# Minibinder mutants against a Methylobacteriaceae gene transfer agent family protein

Target sequence: MSDTTVTAFLGDRDRAFDLTPQVIELERVTGTGIGALIRRVIAGDFHATDMPEIVRLGLIGGGEKPKDAAALVAAYVTGRPLAETHQLATLIALALWNGVPKVAEAKVPEDELPGGFEIRFPDGRVEIVSGEAA

Starting binder: GHLRIRAKGRVIESDGDPSIVNLLPSMPPGSKLTVFVNGEEVMILRVNESATRLSPAQIFPMAKDRRARRIRLTVIIEDPKGRKAKFVLDIER

Predicted complex (target, then binder):
């Protein structure tokens, strides 16, 4: 499993997305270097085609055949509100840039939602911070 | 750069850009996670199997005011039964 593979819902089921095998192709089809592309997508300054291409090539890198990836984008991305696609593309872009964290599998607590932040500092410190209850 | 991170009354200082991971080890199927930066909704996740890793350098550009020196990262988790939890970090550069 690649450190940059993220699982996310698209259409009718969870699917794997991984841009790493597709970085050069993504640069070619968008005309933009990967660093600049990821930054503009995260910042909300995207070009309209950035997000369908990120989703399509993420699917291919996650194991979908190219024809099937194109069909999934046509079925579930094309024509949807831009915010939906942008949120998915941002998740995929973050997975490429930062990697996908390993998260310990645990049973869901019966009475409370688990949650909080793990903050890893450049000096090696790790802090666990719980949030405020809603 | 130097950062100050405030959570639940604690102030944590960092020289450099830390890595922030939302801790979602297991959630009920159909749970939703919504991320806000300075009150603007920036990301919605179906929280089944994935966590996200962010850094302040990536979060600051998400703010509507690109020159903001302080941002509030808010994460709201809502399960299928409508139960909610809220997690807040304040980050200042």
């Amino acid at each position: 499993m690649s450190d940059t593979t993220v699982t996310a819902f698209l259409g009718d089921r969870d699917r794997a997305f991984d841009l790493t095998p597709q970085v050069i192709e993504l640069e070619r089809v968008t005309g933009t270097g990967i660093g600049a592309l990821i930054r503009r997508v995260i910042a909300g300054d995207f070009h309209a085609t950035d997000m369908p291409e990120i989703v399509r090539l993420g699917l291919i890198g996650g194991g979908e055949k190219p024809k099937d990836a194109a069909a999934l984008v046509a079925a579930y991305v094309t024509g949807r509100p831009l915010a939906e696609t942008h949120q998915l593309a941002t998740l995929i872009a973050l997975a490429l840039w930062n990697g996908v964290p390993k998260v310990a599998e645990a049973k869901v607590p019966e009475d409370e939602l688990p949650g909080g932040f793990e903050i890893r500092f450049p000096d090696g410190r790790v802090e666990i911070v719980s949030g405020e209850a809603a | 750069g130097h950062l100050r991170i405030r959570a639940k009354g604690r102030v944590i200082e960092s020289d450099g850009d830390p890595s922030i991971v939302n801790l979602l080890p297991s959630m009920p199927p159909g749970s939703k996670l919504t991320v806000f930066v300075n009150g603007e909704e920036v990301m919605i996740l179906r929280v089944n199997e994935s966590a996200t890793r962010l850094s302040p350098a990536q979060i600051f550009p998400m703010a509507k005011d690109r020159r903001a020196r302080r941002i509030r990262l808010t994460v709201i988790i809502e399960d299928p039964k409508g139960r909610k939890a809220k997690f807040v970090l304040d980050i200042e550069r």

All structures and binding effects here are model predictions, not experimental findings.

## Strand 8 and the central strands

In terms of predicted binding, the first mutant, E49->Q, L54->I and F87->Y, improved on the starting binder and became the incumbent. Q49 removed a negative charge near target D14, plausibly easing repulsion. I54 packed against target L94 as leucine had. On strand 8, Y87 kept the ring's contacts and added hydrogen bonds to the backbone of target P114 and G115. No mutation could be credited alone.

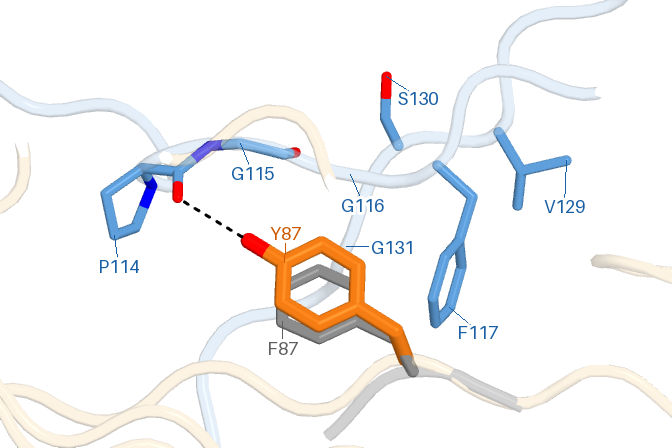
F87->Y beside target P114–F117 and V129–G131, with the old side chain gray, the new one orange and target residues blue. In every panel, a dashed line is a polar contact in that particular model; only those that persist from model to model count as bonds in the text.

The G9->D, S26->T, T52->L and Y87->F mutant gained predicted affinity and took over as incumbent. On strand 3, T26 formed new hydrogen bonds to the backbone of target G116. On strand 6, L52 settled against target L94, a hydrophobic partner that threonine had only grazed. D9 made no lasting contact. F87 gave up tyrosine's hydrogen bonds but reached target V129, so the hydroxyl appeared dispensable.

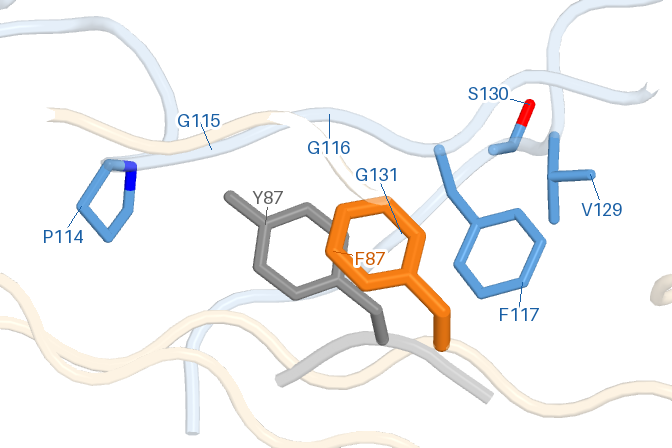
Y87->F beside target P114–F117 and V129–G131.

The modelled effect of L24->F, L45->D, L52->V and F87->R on target engagement was a large reduction. No reliable complex emerged. L24 had packed against target P101, E118 and R120, L45 against T90 and L91, and F87 against F117 and V129. Charges at the largely nonpolar sites of 45 and 87 were plausible culprits.

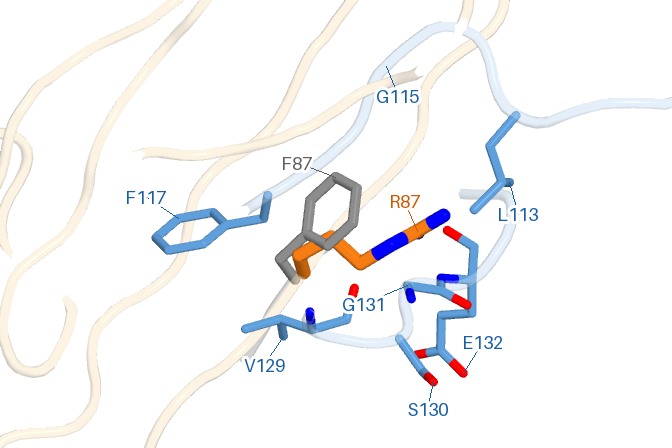
F87->R overlaid on the incumbent's pose, near target F117 and V129–E132.

Following R83->L and F87->H, predicted binding fell sharply, with no dependable pose. R83 had rested on target P114. Histidine kept a ring at 87, but a smaller, more polar one, perhaps ill suited to target F117 and V129.

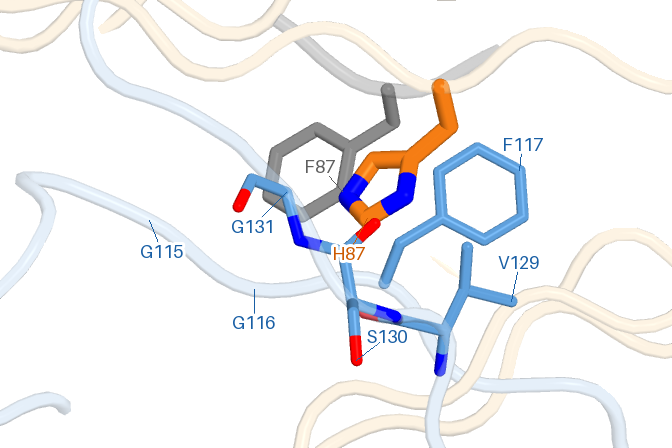
F87->H overlaid on the incumbent's pose, near target G115–F117 and V129–G131.

## Strands 3, 5 and 6

Next to the incumbent, the P25->T, V47->L and I77->L mutant was predicted to bind worse. On strand 3, P25 had packed against target F117, whereas T25 met V103 instead. L47 lost valine's faint contacts with target T7 and L91, while L77 sat more firmly on P114. Losing proline's contact with the aromatic ring may have outweighed that gain.

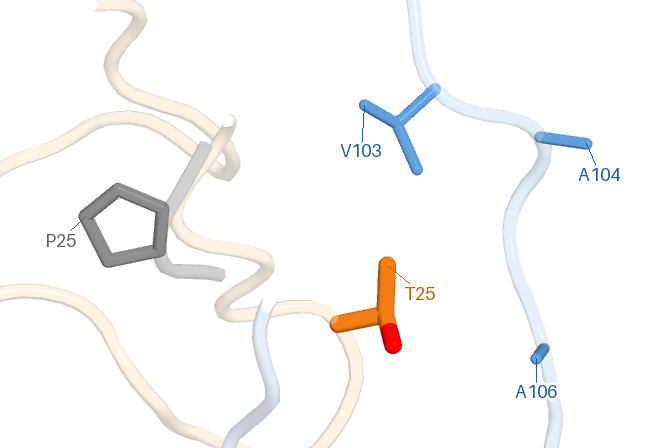
P25->T, with the old binder overlaid on the new pose, near target V103, A104 and A106.

For I44->F, L45->K, R53->Q and P61->E, the model gave severely impaired binding and no credible complex. I44 had contacted target Q87, P61 had brushed A43, and R53 had hydrogen-bonded to N98 while packing against P101. Like aspartate earlier, K45 introduced a charge where leucine had covered target T90 and L91, probably a costly exchange.

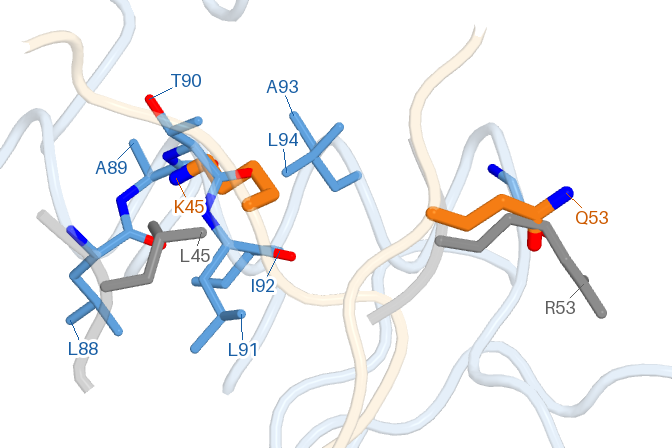
R53->Q and L45->K overlaid on the incumbent's pose, near target L88–L94 and N98.

For predicted binding, I5->V, P28->M, R53->V and A85->Y were a long step backward, leaving the pose unresolved. Valine shortened both I5, which had touched target I119, and R53, which had lain along N98 and P101. P28 had been peripheral. Tyrosine may have been too bulky where A85 had fitted against target L113 and P114.

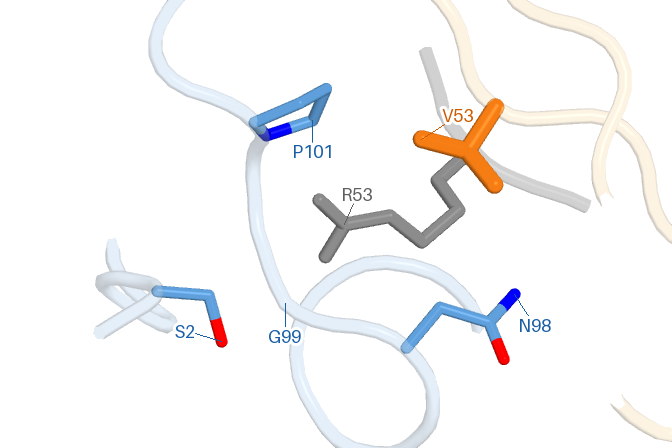
R53->V overlaid on the incumbent's pose, near target S2, N98, G99 and P101.

## Along the target's C-terminal segment

The R10->K, I44->V, K84->R and F87->L mutant lost predicted affinity. K10 kept the salt bridge to target E127 but not arginine's hydrogen bond to the I128 backbone. V44 only skimmed target Q87, and R84 lost the backbone pairing with A134. L87 no longer reached target G115, V129 or S130, suggesting that a flat ring covered this glycine-rich surface better.

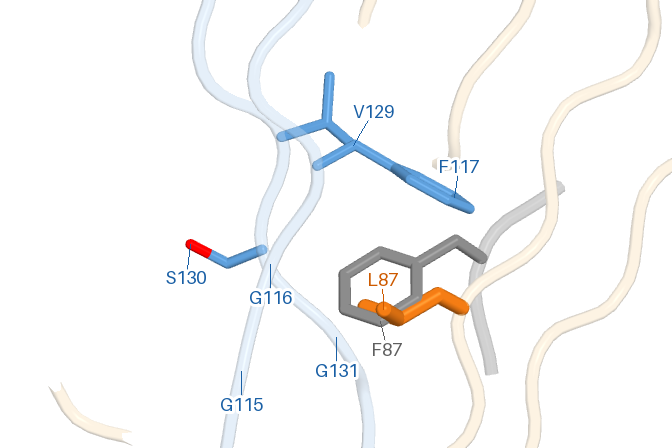
F87->L beside target G115–F117 and V129–G131.

With I5->W and K84->L, modelled target engagement dropped steeply, and the binder could not be placed reliably. Tryptophan may have crowded the strand 1 site against target I119. K84 had paired with target A134 through its backbone, which leucine could in principle also do, so that contact offered no clear explanation.

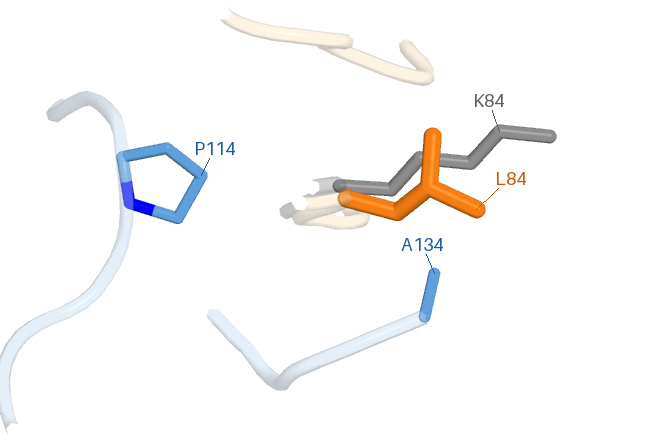
K84->L overlaid on the incumbent's pose, near target P114 and A134.

After L24->A, M43->L and K86->L, predicted binding was greatly reduced, and no trustworthy pose remained. Alanine removed most of the side chain that had lain against target P101, E118 and R120. M43 had contacted target T90. On strand 8, leucine could not reproduce K86's salt bridge to target E132.

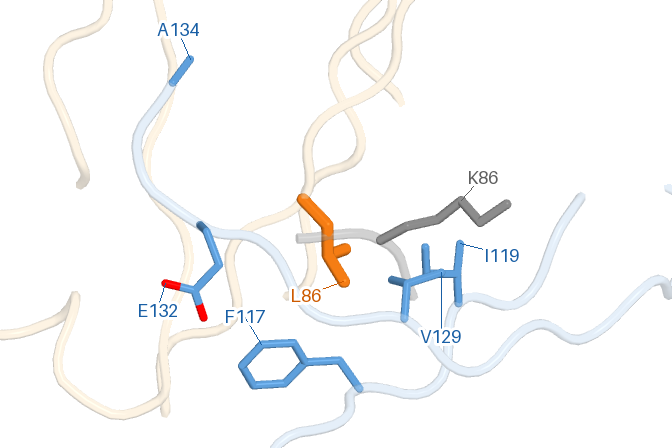
K86->L with target F117, I119, V129, E132 and A134.

## Loops and the N-terminal strands

Compared with the incumbent, the P28->F, N48->T and R66->A mutant bound far worse in the model. None of the new loop residues held a stable contact. P28 had only grazed target V108 and P114, but N48's hydrogen bond to target D14 and R66's salt bridge to D45 both disappeared, which likely mattered more.

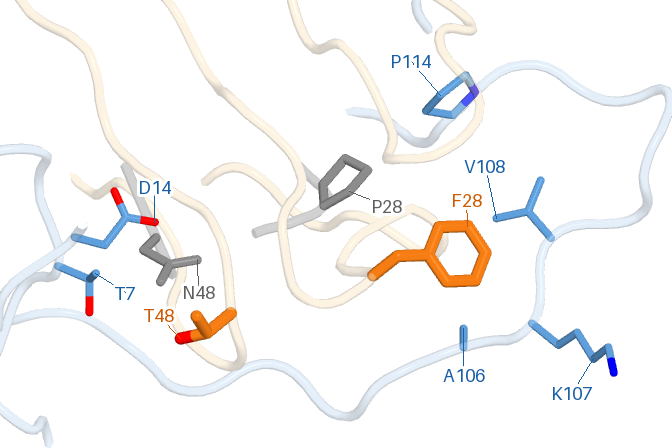
P28->F and N48->T with target T7, D14, A106–V108 and P114.

The prediction for A7->L and S14->I was badly impaired binding, without a convincing complex. A7 on strand 1 had just reached target V129, and S14 on strand 2 had packed against F121. Both replacements added hydrophobic bulk, possibly more than these sites could hold.

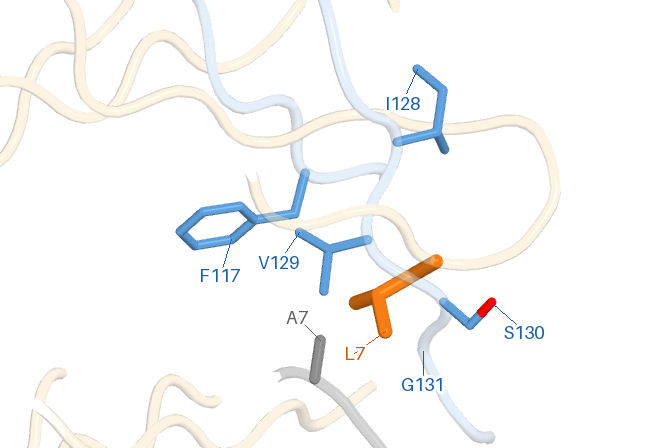
A7->L overlaid on the incumbent's pose, near target F117 and I128–G131.

In computed binding, R66->P and I77->S marked a major setback and yielded no reliable pose. Proline, like alanine before it, could not form the salt bridge to target D45. I77 had scarcely met target P114–G116, so any cost of serine may have arisen within the binder's own fold.

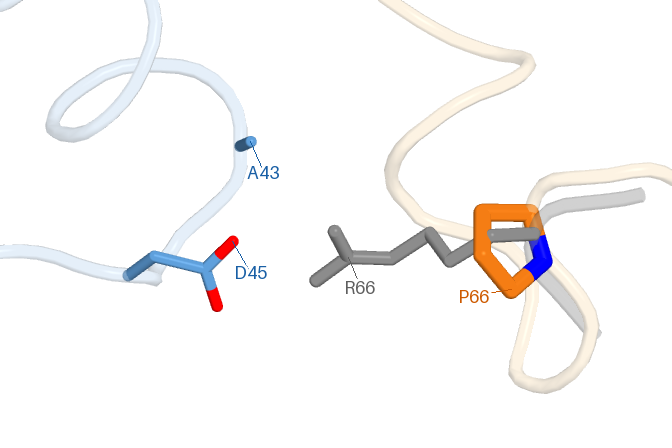
R66->P overlaid on the incumbent's pose, near target A43 and D45.

The I20->P, Q58->K, K86->Q and F87->M mutant lost much of its predicted affinity, and its placement was uncertain. I20 had touched target P122, while Q58 on helix 1 had packed against I42 and hydrogen-bonded to N98. Q86 lacked the charge that had paired with target E132, and M87 lacked the ring. Any of these could have contributed.

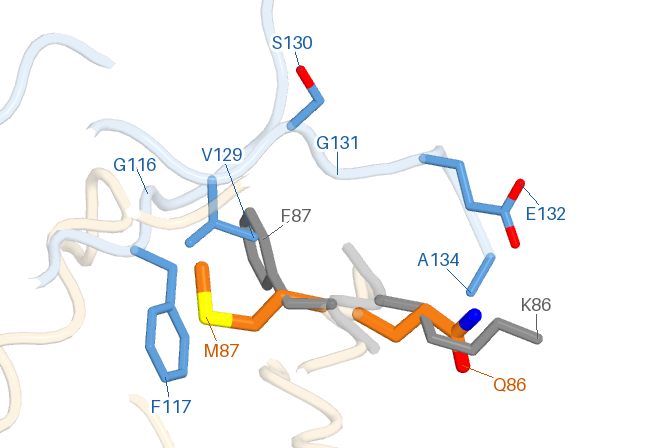
F87->M and K86->Q overlaid on the incumbent's pose, near target G116, F117, V129–E132 and A134.

Under E13->Q and I20->E, predicted target engagement improved, and this mutant became the incumbent. Q13 retained the backbone hydrogen bond to target R125, and E20 packed against P122 as isoleucine had. These unchanged contacts did not explain the gain. Elsewhere, binder P29 newly met target E105, and binder S50 hydrogen-bonded to the V103 backbone.

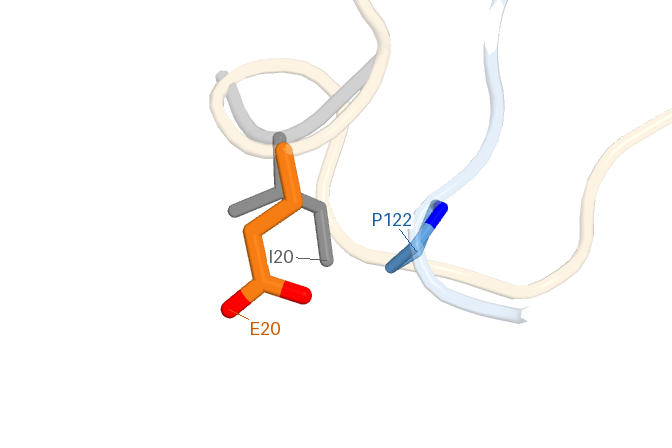
I20->E beside target P122.

Following N48->L and L52->Y, predicted binding was much reduced. L48 lost asparagine's contacts with target T7 and D14. Y52 left target L94 and only brushed Q87, perhaps because it was too large for leucine's site. The pose shifted, breaking the contacts of binder L24, P29 and I44 with target P101, E105 and Q87, respectively.

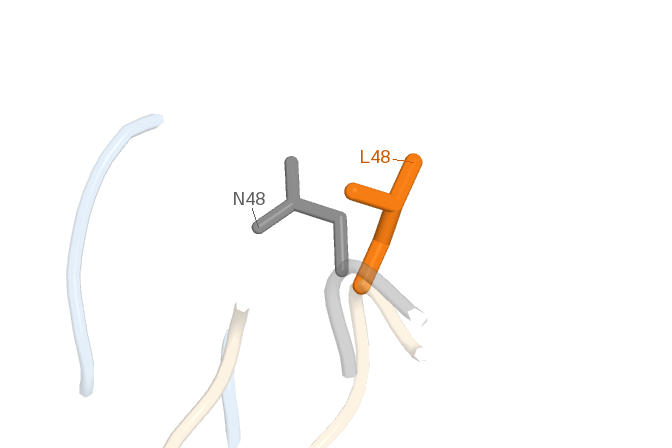
N48->L, with the old binder overlaid on the new pose and no target residue close enough to draw.

## What the predictions favor

The best design was the E13->Q and I20->E mutant, which also carried G9->D, S26->T, E49->Q, T52->L and L54->I, with F87 restored. Its complex was confidently modelled, and its predicted binding was far better than the starting binder's.

Final binder: GHLRIRAKDRVIQSDGDPSEVNLLPTMPPGSKLTVFVNGEEVMILRVNQSALRISPAQIFPMAKDRRARRIRLTVIIEDPKGRKAKFVLDIER

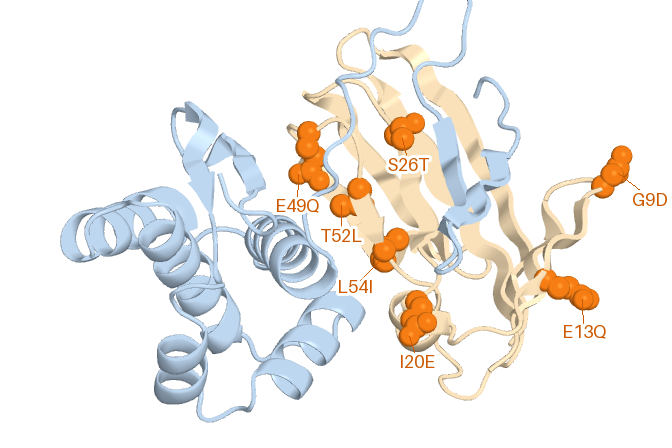
The final complex, with the target pale blue, the binder pale orange and side chains that differ from the start as orange spheres.

Because mutations always came in groups, preferences at single positions remained inferences. The predictions favored backbone pairing of binder strand 3 with target G116–R120, and of strand 8 with E132 and A134. Around target F117, they favored phenylalanine or tyrosine at binder position 87, supported by L23, P25 and L89. Binder L24 covered target P101, and aliphatic side chains at 45, 52 and 54 suited the target's T90–L94 helical face.

The favored polar contacts joined binder R10, K86 and R66 to target E127, E132 and D45, respectively, binder N48 to target D14, and binder R53 and Q58 to target N98. A neutral residue at 49 avoided like charges near target D14. The models argued against removing these polar partners, placing charge at 45 or 87, resizing L24, or adding bulk at I5, A7, S14, L52 or A85.